Biochemist: The target is the protein listed as dinitrogenase iron-molybdenum cofactor, from Clostridiaceae, possibly just one domain of it: MRIAVAVTGDIISDHFGHCENYQVFELENGEIIKEENHKNPGHAPGITPPIFVAGLNVEAAIGGTVGQGAVDVMKEAGVDVILGVSGDPRTAAKDYAAGKLSTDADAIKKCGNC

The starting nanobody is: QVQLVESGGGLVQAGGSLRLSCAASGFTVEDSFMHWYRQAPGKEREWVAAIFGRRGFTHYADSVKGRFTISRDNAKNTVYLQMNSLKPEDTAVYYCNVMLLLDDGGPEFYWGQGTQVTVSA

Structural biologist: Every structure and binding outcome here is a computed prediction, with no measurement behind it.

Biochemist: Numbering sequentially along each chain, the first candidate combines p.Phe33Tyr in CDR1 with p.Thr58Arg in CDR2. What happens?

Structural biologist: It comes out ahead in the prediction, and both mutations carry forward. The starting nanobody has no reliable docking position. Now its Tyr33 rests against the target's Ile47, Phe52 and Gly55 and hydrogen-bonds to that phenylalanine's backbone. Arg58 makes no lasting contact, so the tyrosine's added hydroxyl is the likelier cause, though the mutations are not separated.

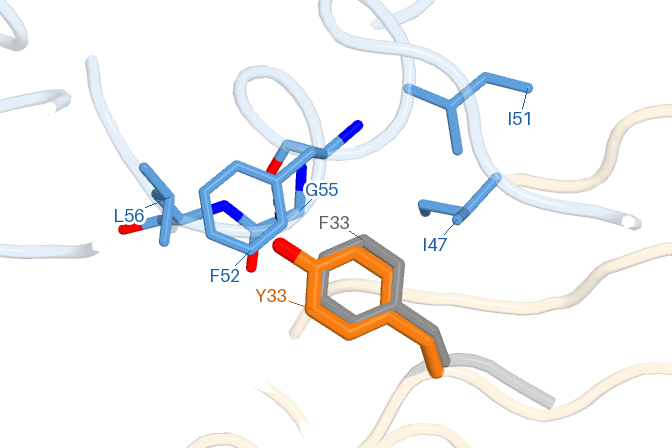
Close-up of p.Phe33Tyr near target Ile47, Phe52 and Gly55, with the old side chain gray, the new one orange and target residues blue. Throughout, dashed lines are the polar contacts of just the one model drawn; a bond that most other predictions lack is treated as absent in the text.

Biochemist: What about p.Tyr33Ala with p.Gly106Asn in CDR3?

Structural biologist: Computed binding goes down sharply, and the placement becomes uncertain. Alanine has neither the ring nor the hydroxyl of Tyr33, whereas Gly106 only grazes the target's Lys39. I suspect the alanine, but cannot exclude the asparagine.

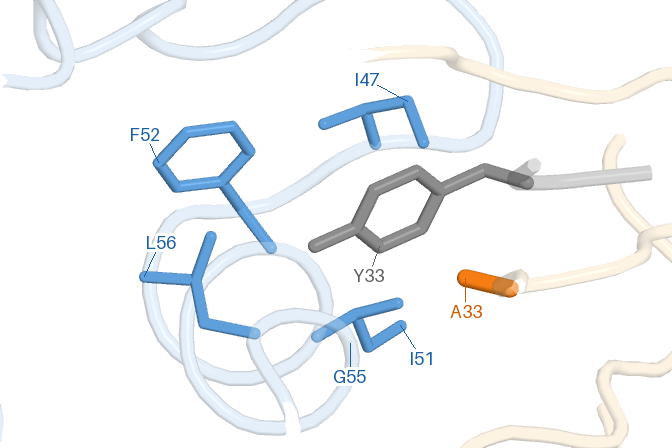
Position 33 in p.Tyr33Ala, with target Ile47, Phe52 and Gly55.

Biochemist: And p.Gly53Thr, in CDR2?

Structural biologist: Predicted affinity is much lower. Gly53 lies just against the target's Gly55 and Asn57, and with threonine no dependable binding arrangement emerges. There may be no room for a side chain, or the loop may need glycine's backbone freedom.

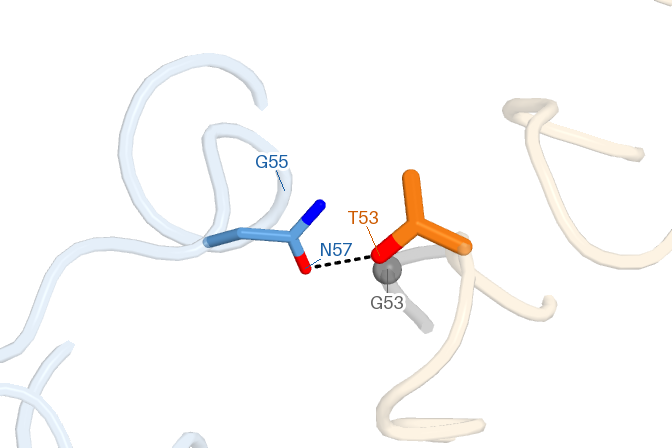
The p.Gly53Thr mutation beside target Gly55 and Asn57.

Biochemist: Suppose p.Tyr33Phe is paired with p.Met99Phe in CDR3.

Structural biologist: That falls far behind in the prediction, with no trustworthy docking. Phe33 keeps the ring but lacks the hydroxyl. Meanwhile, a rigid ring replaces the flexible Met99, which lies against the target's Ile47 and Phe52. Either could be responsible.

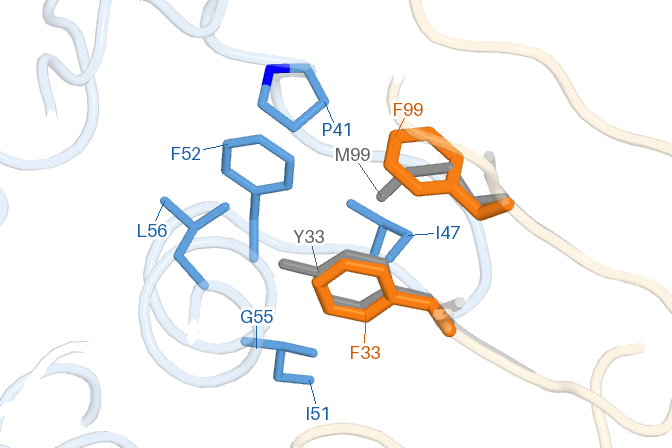
Close-up of p.Tyr33Phe and p.Met99Phe with target residues including Ile47 and Phe52.

Biochemist: How does p.Tyr33Val fare by itself?

Structural biologist: It is predicted to weaken binding greatly, and the model cannot settle on a placement. Valine is hydrophobic, but probably too short to cover the target's Ile47, Phe52 and Gly55 as tyrosine does, and its side chain cannot hydrogen-bond.

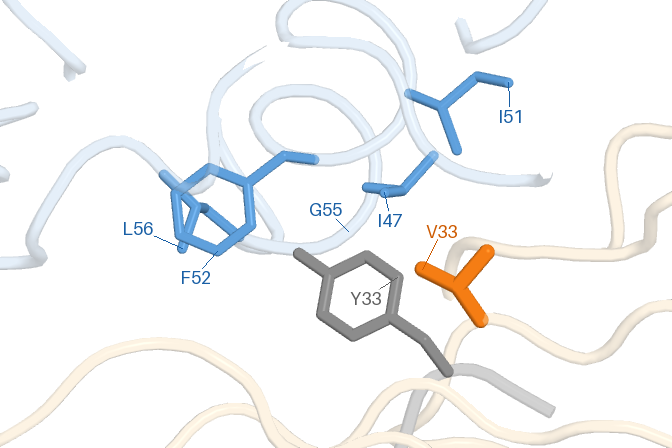
The p.Tyr33Val mutation with target Ile47, Phe52 and Gly55.

Biochemist: What does p.Gly106Gln do?

Structural biologist: Computed binding is essentially unchanged, so glycine stays. Glutamine brushes the target's Lys39 just as glycine does, suggesting that the longer side chain fits but finds nothing useful to grip.

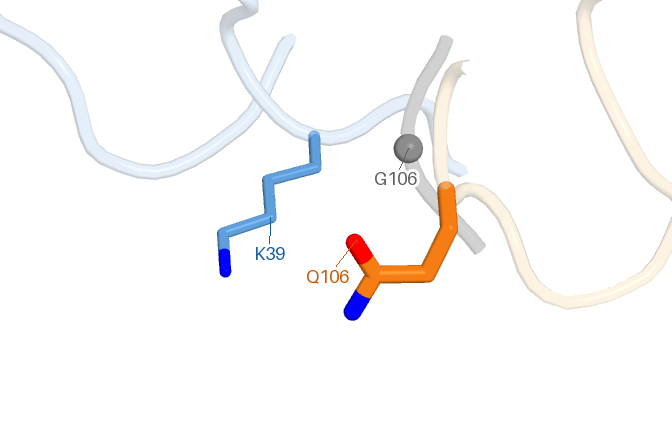
Close-up of p.Gly106Gln next to target Lys39.

Biochemist: And an aromatic ring in CDR2, through p.Gly53Phe?

Structural biologist: Predicted affinity is lower. Glycine's light touch on the target's Gly55 and Asn57 gives way to an uncertain complex. Phenylalanine costs less than the smaller threonine, so bulk alone seems an incomplete explanation.

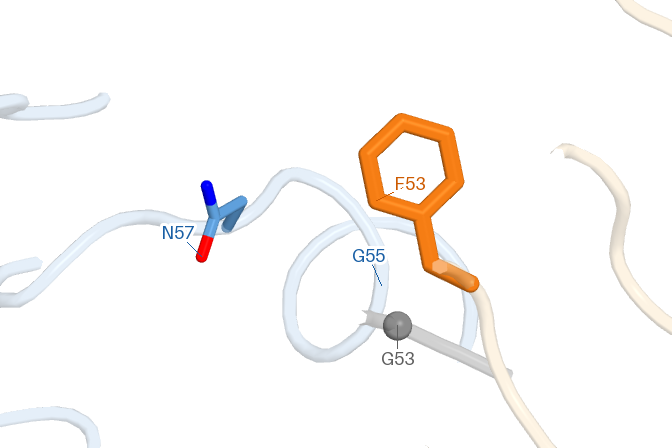
The p.Gly53Phe mutation beside target Gly55 and Asn57.

Biochemist: Where does p.Tyr33Leu land?

Structural biologist: Far behind the best design so far in the prediction, without a credible docking position. Leucine reaches farther than valine, yet offers neither a flat ring nor a hydrogen bond to the target's Phe52 backbone. Hydrophobicity alone apparently is not enough.

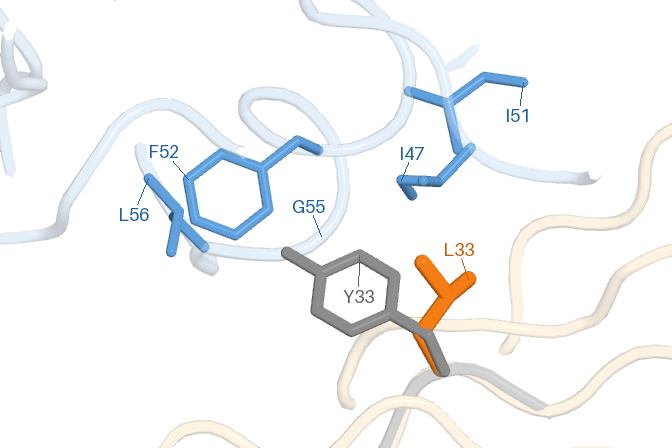
The p.Tyr33Leu variant laid onto the earlier design's pose, with target Ile47, Phe52 and Gly55.

Biochemist: Take p.Gly53His and p.Phe57Tyr together, both in CDR2.

Structural biologist: The pair is expected to hurt binding, and leaves the placement unresolved. Histidine adds a side chain close to the target's Gly55 and Asn57, while tyrosine adds a polar group to a ring that sits on the target's Ala77. The earlier glycine replacements make His53 a suspect, leaving Tyr57's effect unknown.

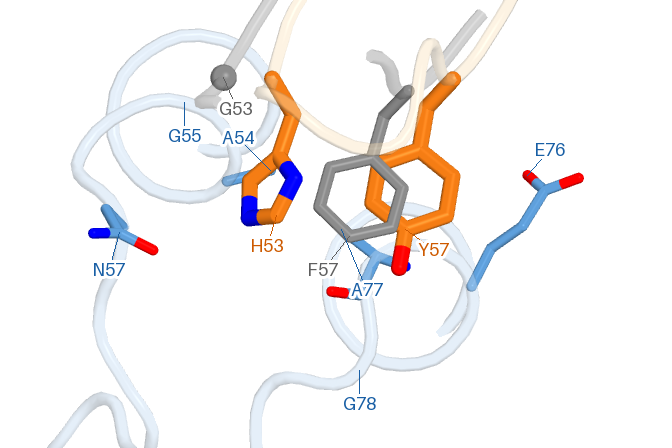
Close-up of p.Phe57Tyr and p.Gly53His with target Gly55, Asn57 and Ala77.

Biochemist: What about p.Gly106Ser?

Structural biologist: Computed binding goes down. Glycine's faint contact with the target's Lys39 disappears, and serine makes no persistent one instead. Since the larger glutamine is tolerated, crowding is unlikely, and the contacts do not really explain the drop.

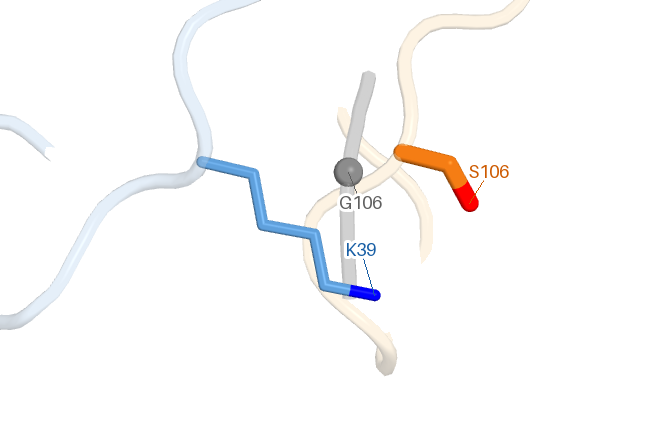
The p.Gly106Ser mutation and target Lys39.

Biochemist: Histidine is aromatic and can hydrogen-bond. How does p.Tyr33His do?

Structural biologist: Predicted affinity is far lower, with no convincing docking. The smaller, more polar ring probably cannot both cover the target's Ile47 and Phe52 and reach the backbone that tyrosine bonds to.

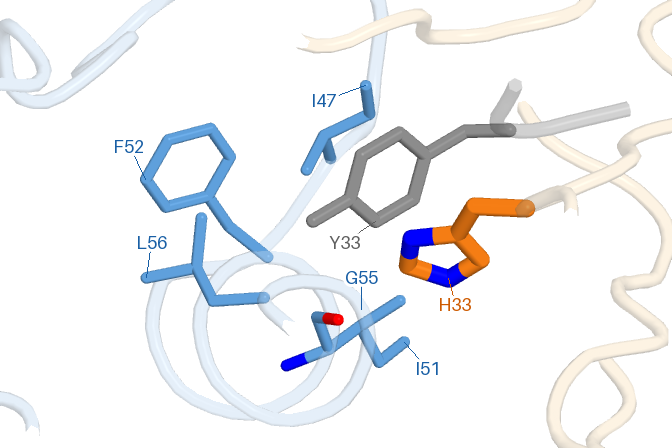
Close-up of p.Tyr33His with target Ile47, Phe52 and Gly55.

Biochemist: Next is p.Arg54Phe in CDR2 with p.Phe109Gly in CDR3.

Structural biologist: This candidate comes out behind in the prediction, its position uncertain. Arg54 leans on the target's Asn57 and bonds to it through its own backbone, and phenylalanine may suit that polar neighbor less well. Phe109 has no stable target contact, but glycine could loosen CDR3. Their effects cannot be separated.

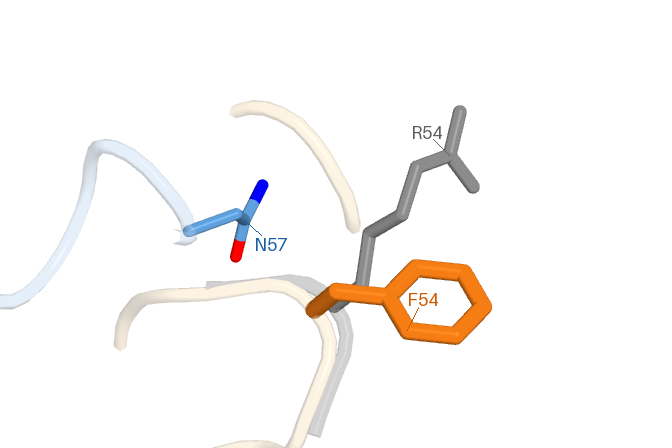
The p.Arg54Phe mutation beside target Asn57.

Biochemist: And p.Phe52Val, in the nanobody's CDR2?

Structural biologist: It is predicted to strengthen binding greatly, and becomes the best design so far. Valine packs against the same target helix residues as phenylalanine: Ile51, Ala54 and Gly55. The gains appear nearby, where the nanobody's Arg55 now hydrogen-bonds to the target's Val58 backbone, and its Phe57 reaches the target's Ala54 and Val73. The smaller side chain plausibly lets the whole loop sit closer.

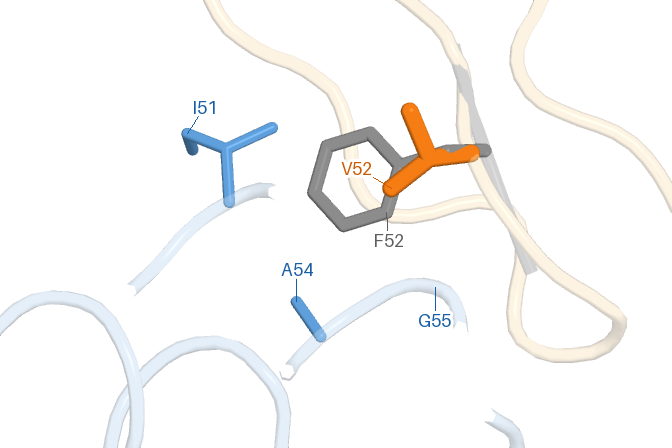
Close-up of p.Phe52Val against target Ile51, Ala54 and Gly55.

Biochemist: On that background, what do p.Tyr33Asn and p.Asp103Arg in CDR3 do together?

Structural biologist: Computed binding goes down. Asn33 merely skims the target's Gly55, giving up tyrosine's packing and hydrogen bond. The nanobody's Phe109 picks up the target's Ile47, evidently without compensating. Position 103 has no lasting contact with either charge, which points toward the lost tyrosine.

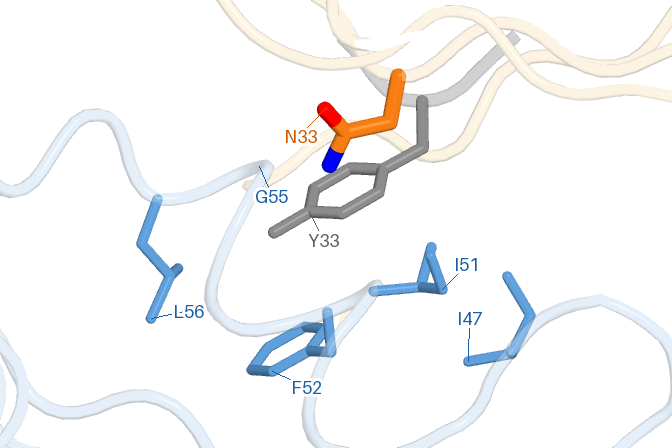
The p.Tyr33Asn mutation with target Ile47, Phe52 and Gly55.

Biochemist: How about p.Phe109His?

Structural biologist: The prediction is about level, and the mutation is not kept. Phenylalanine's marginal contact with the target's Ala44 goes, as does a hydrogen bond from the nanobody's framework Tyr37 to the target's Pro45 backbone. Neither seems decisive here.

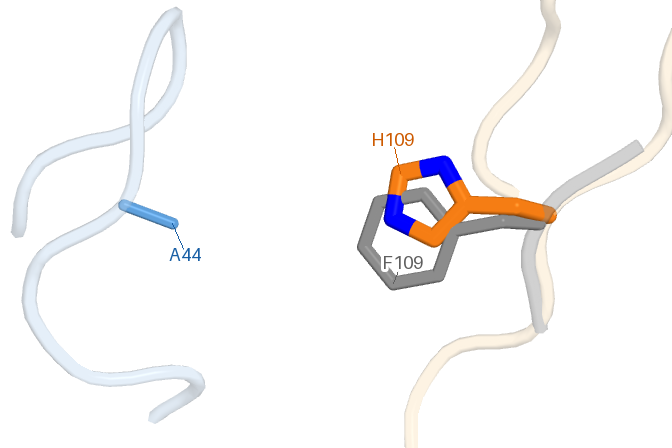
Close-up of p.Phe109His near target Ala44.

Biochemist: What does p.Pro107Thr do in CDR3?

Structural biologist: Predicted affinity is higher, and the threonine carries forward. Proline lightly touches the target's Pro41, and threonine grazes Phe52 as well. More tellingly, the nanobody's Gly105 gains a backbone-to-backbone hydrogen bond with Lys39 on a target strand. Removing proline's constraint may let the loop line up there.

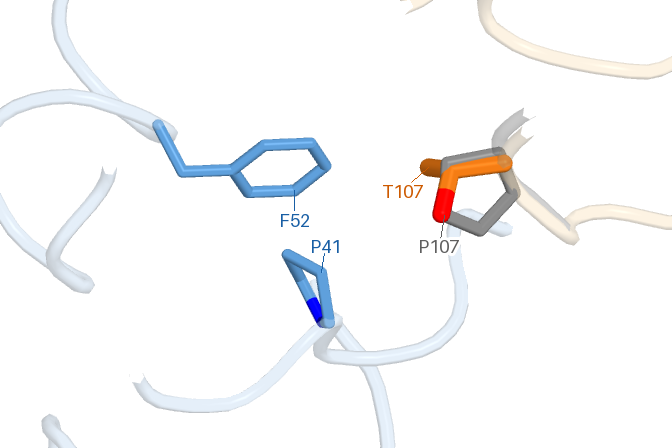
The p.Pro107Thr mutation near target Pro41 and Phe52.

Biochemist: And p.Ser32Tyr, in CDR1?

Structural biologist: It makes no appreciable difference to computed binding, so serine remains. Neither residue holds a contact with the target, despite sitting next to the nanobody's Tyr33.

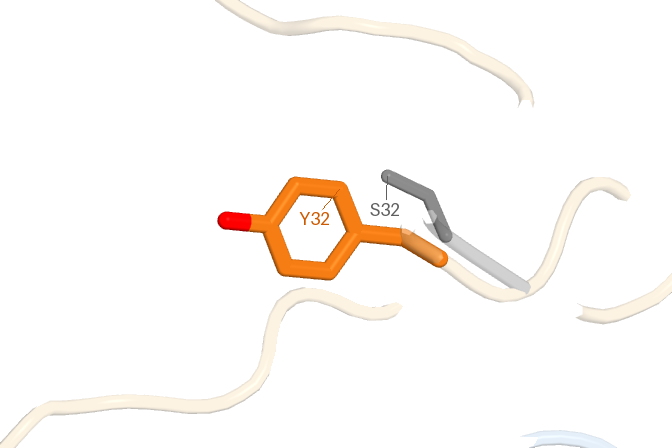
Close-up of p.Ser32Tyr, with no target residue near enough to draw.

Biochemist: What happens when p.Met99Phe accompanies p.Gly106Tyr?

Structural biologist: Together they are predicted to weaken binding. Tyr106 packs against the target's Lys39, but Phe99 keeps only Ile47, losing methionine's contact with the target's Phe52. The nanobody's Val52 also loses the target's Ile51. A rigid ring at 99 may displace the interface, although the tyrosine could contribute.

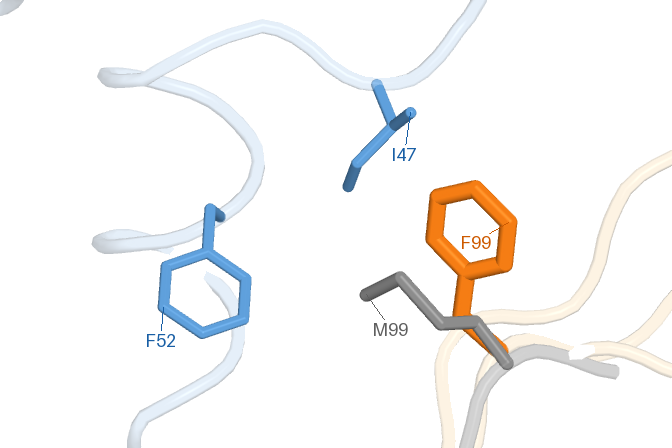
The p.Met99Phe mutation with target Ile47 and Phe52.

Biochemist: And p.Asp103Arg alone?

Structural biologist: Predicted affinity holds steady, and aspartate stays. Neither side chain engages the target consistently. That supports attributing the earlier paired loss to p.Tyr33Asn, although the background now includes Thr107.

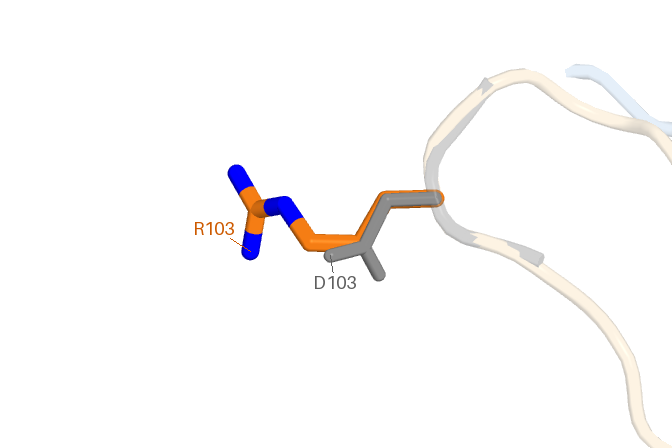
Close-up of p.Asp103Arg, with no target residue near enough to draw.

Biochemist: Which design is best overall?

Structural biologist: The one carrying p.Phe33Tyr, p.Phe52Val, p.Thr58Arg and p.Pro107Thr. It comes out far ahead of the start in the prediction, with a confidently modelled interface.

Its sequence is: QVQLVESGGGLVQAGGSLRLSCAASGFTVEDSYMHWYRQAPGKEREWVAAIVGRRGFRHYADSVKGRFTISRDNAKNTVYLQMNSLKPEDTAVYYCNVMLLLDDGGTEFYWGQGTQVTVSA

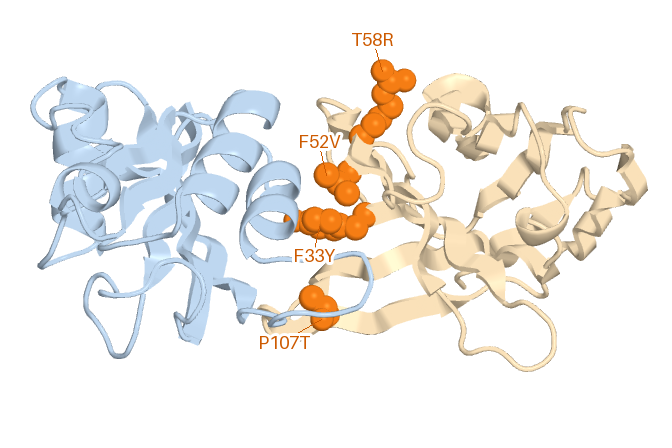
The whole final complex, with the target pale blue, the nanobody pale orange and side chains differing from the start as orange spheres.

Biochemist: What does this target want from a binder?

Structural biologist: The predictions favor hydrophobic packing on the target's helix around Ile51 and Phe52 and on the loop holding Ile47, secured by hydrogen bonds to the target's backbone.

The nanobody's Tyr33 is central. It covers the target's Ile47, Phe52 and Gly55 and, in the final model, bonds to the backbones of Phe52 and Leu56. Every candidate replacing it falls behind. Beside it, flexible Met99 and Leu101 help cover the target's Phe52.

In CDR2, the predictions favor compact, hydrophobic valine at 52 and glycine at 53. The nanobody's Phe57 spans the target's Ile51, Ala54, Val73, Glu76 and Ala77. Its Arg54 engages the target's Asn57, and its Arg55 bonds to the backbones of the target's Val58 and Ala77. The nanobody's His35, Tyr37 and Trp47 meet the target loop at Pro45 and Gly46, though that group is never mutated. In CDR3, threonine at 107 is preferred to proline, apparently letting Gly105 pair with the target's Lys39.

The predictions argue against losing the nanobody's Tyr33, restoring a ring at 52, adding a side chain at 53 or placing serine at 106. Phenylalanine at 99 is doubtful, though only seen in paired mutations. The substitutions tried alone at 32, 103 and 109, where the nanobody scarcely meets the target, bring no computed gain.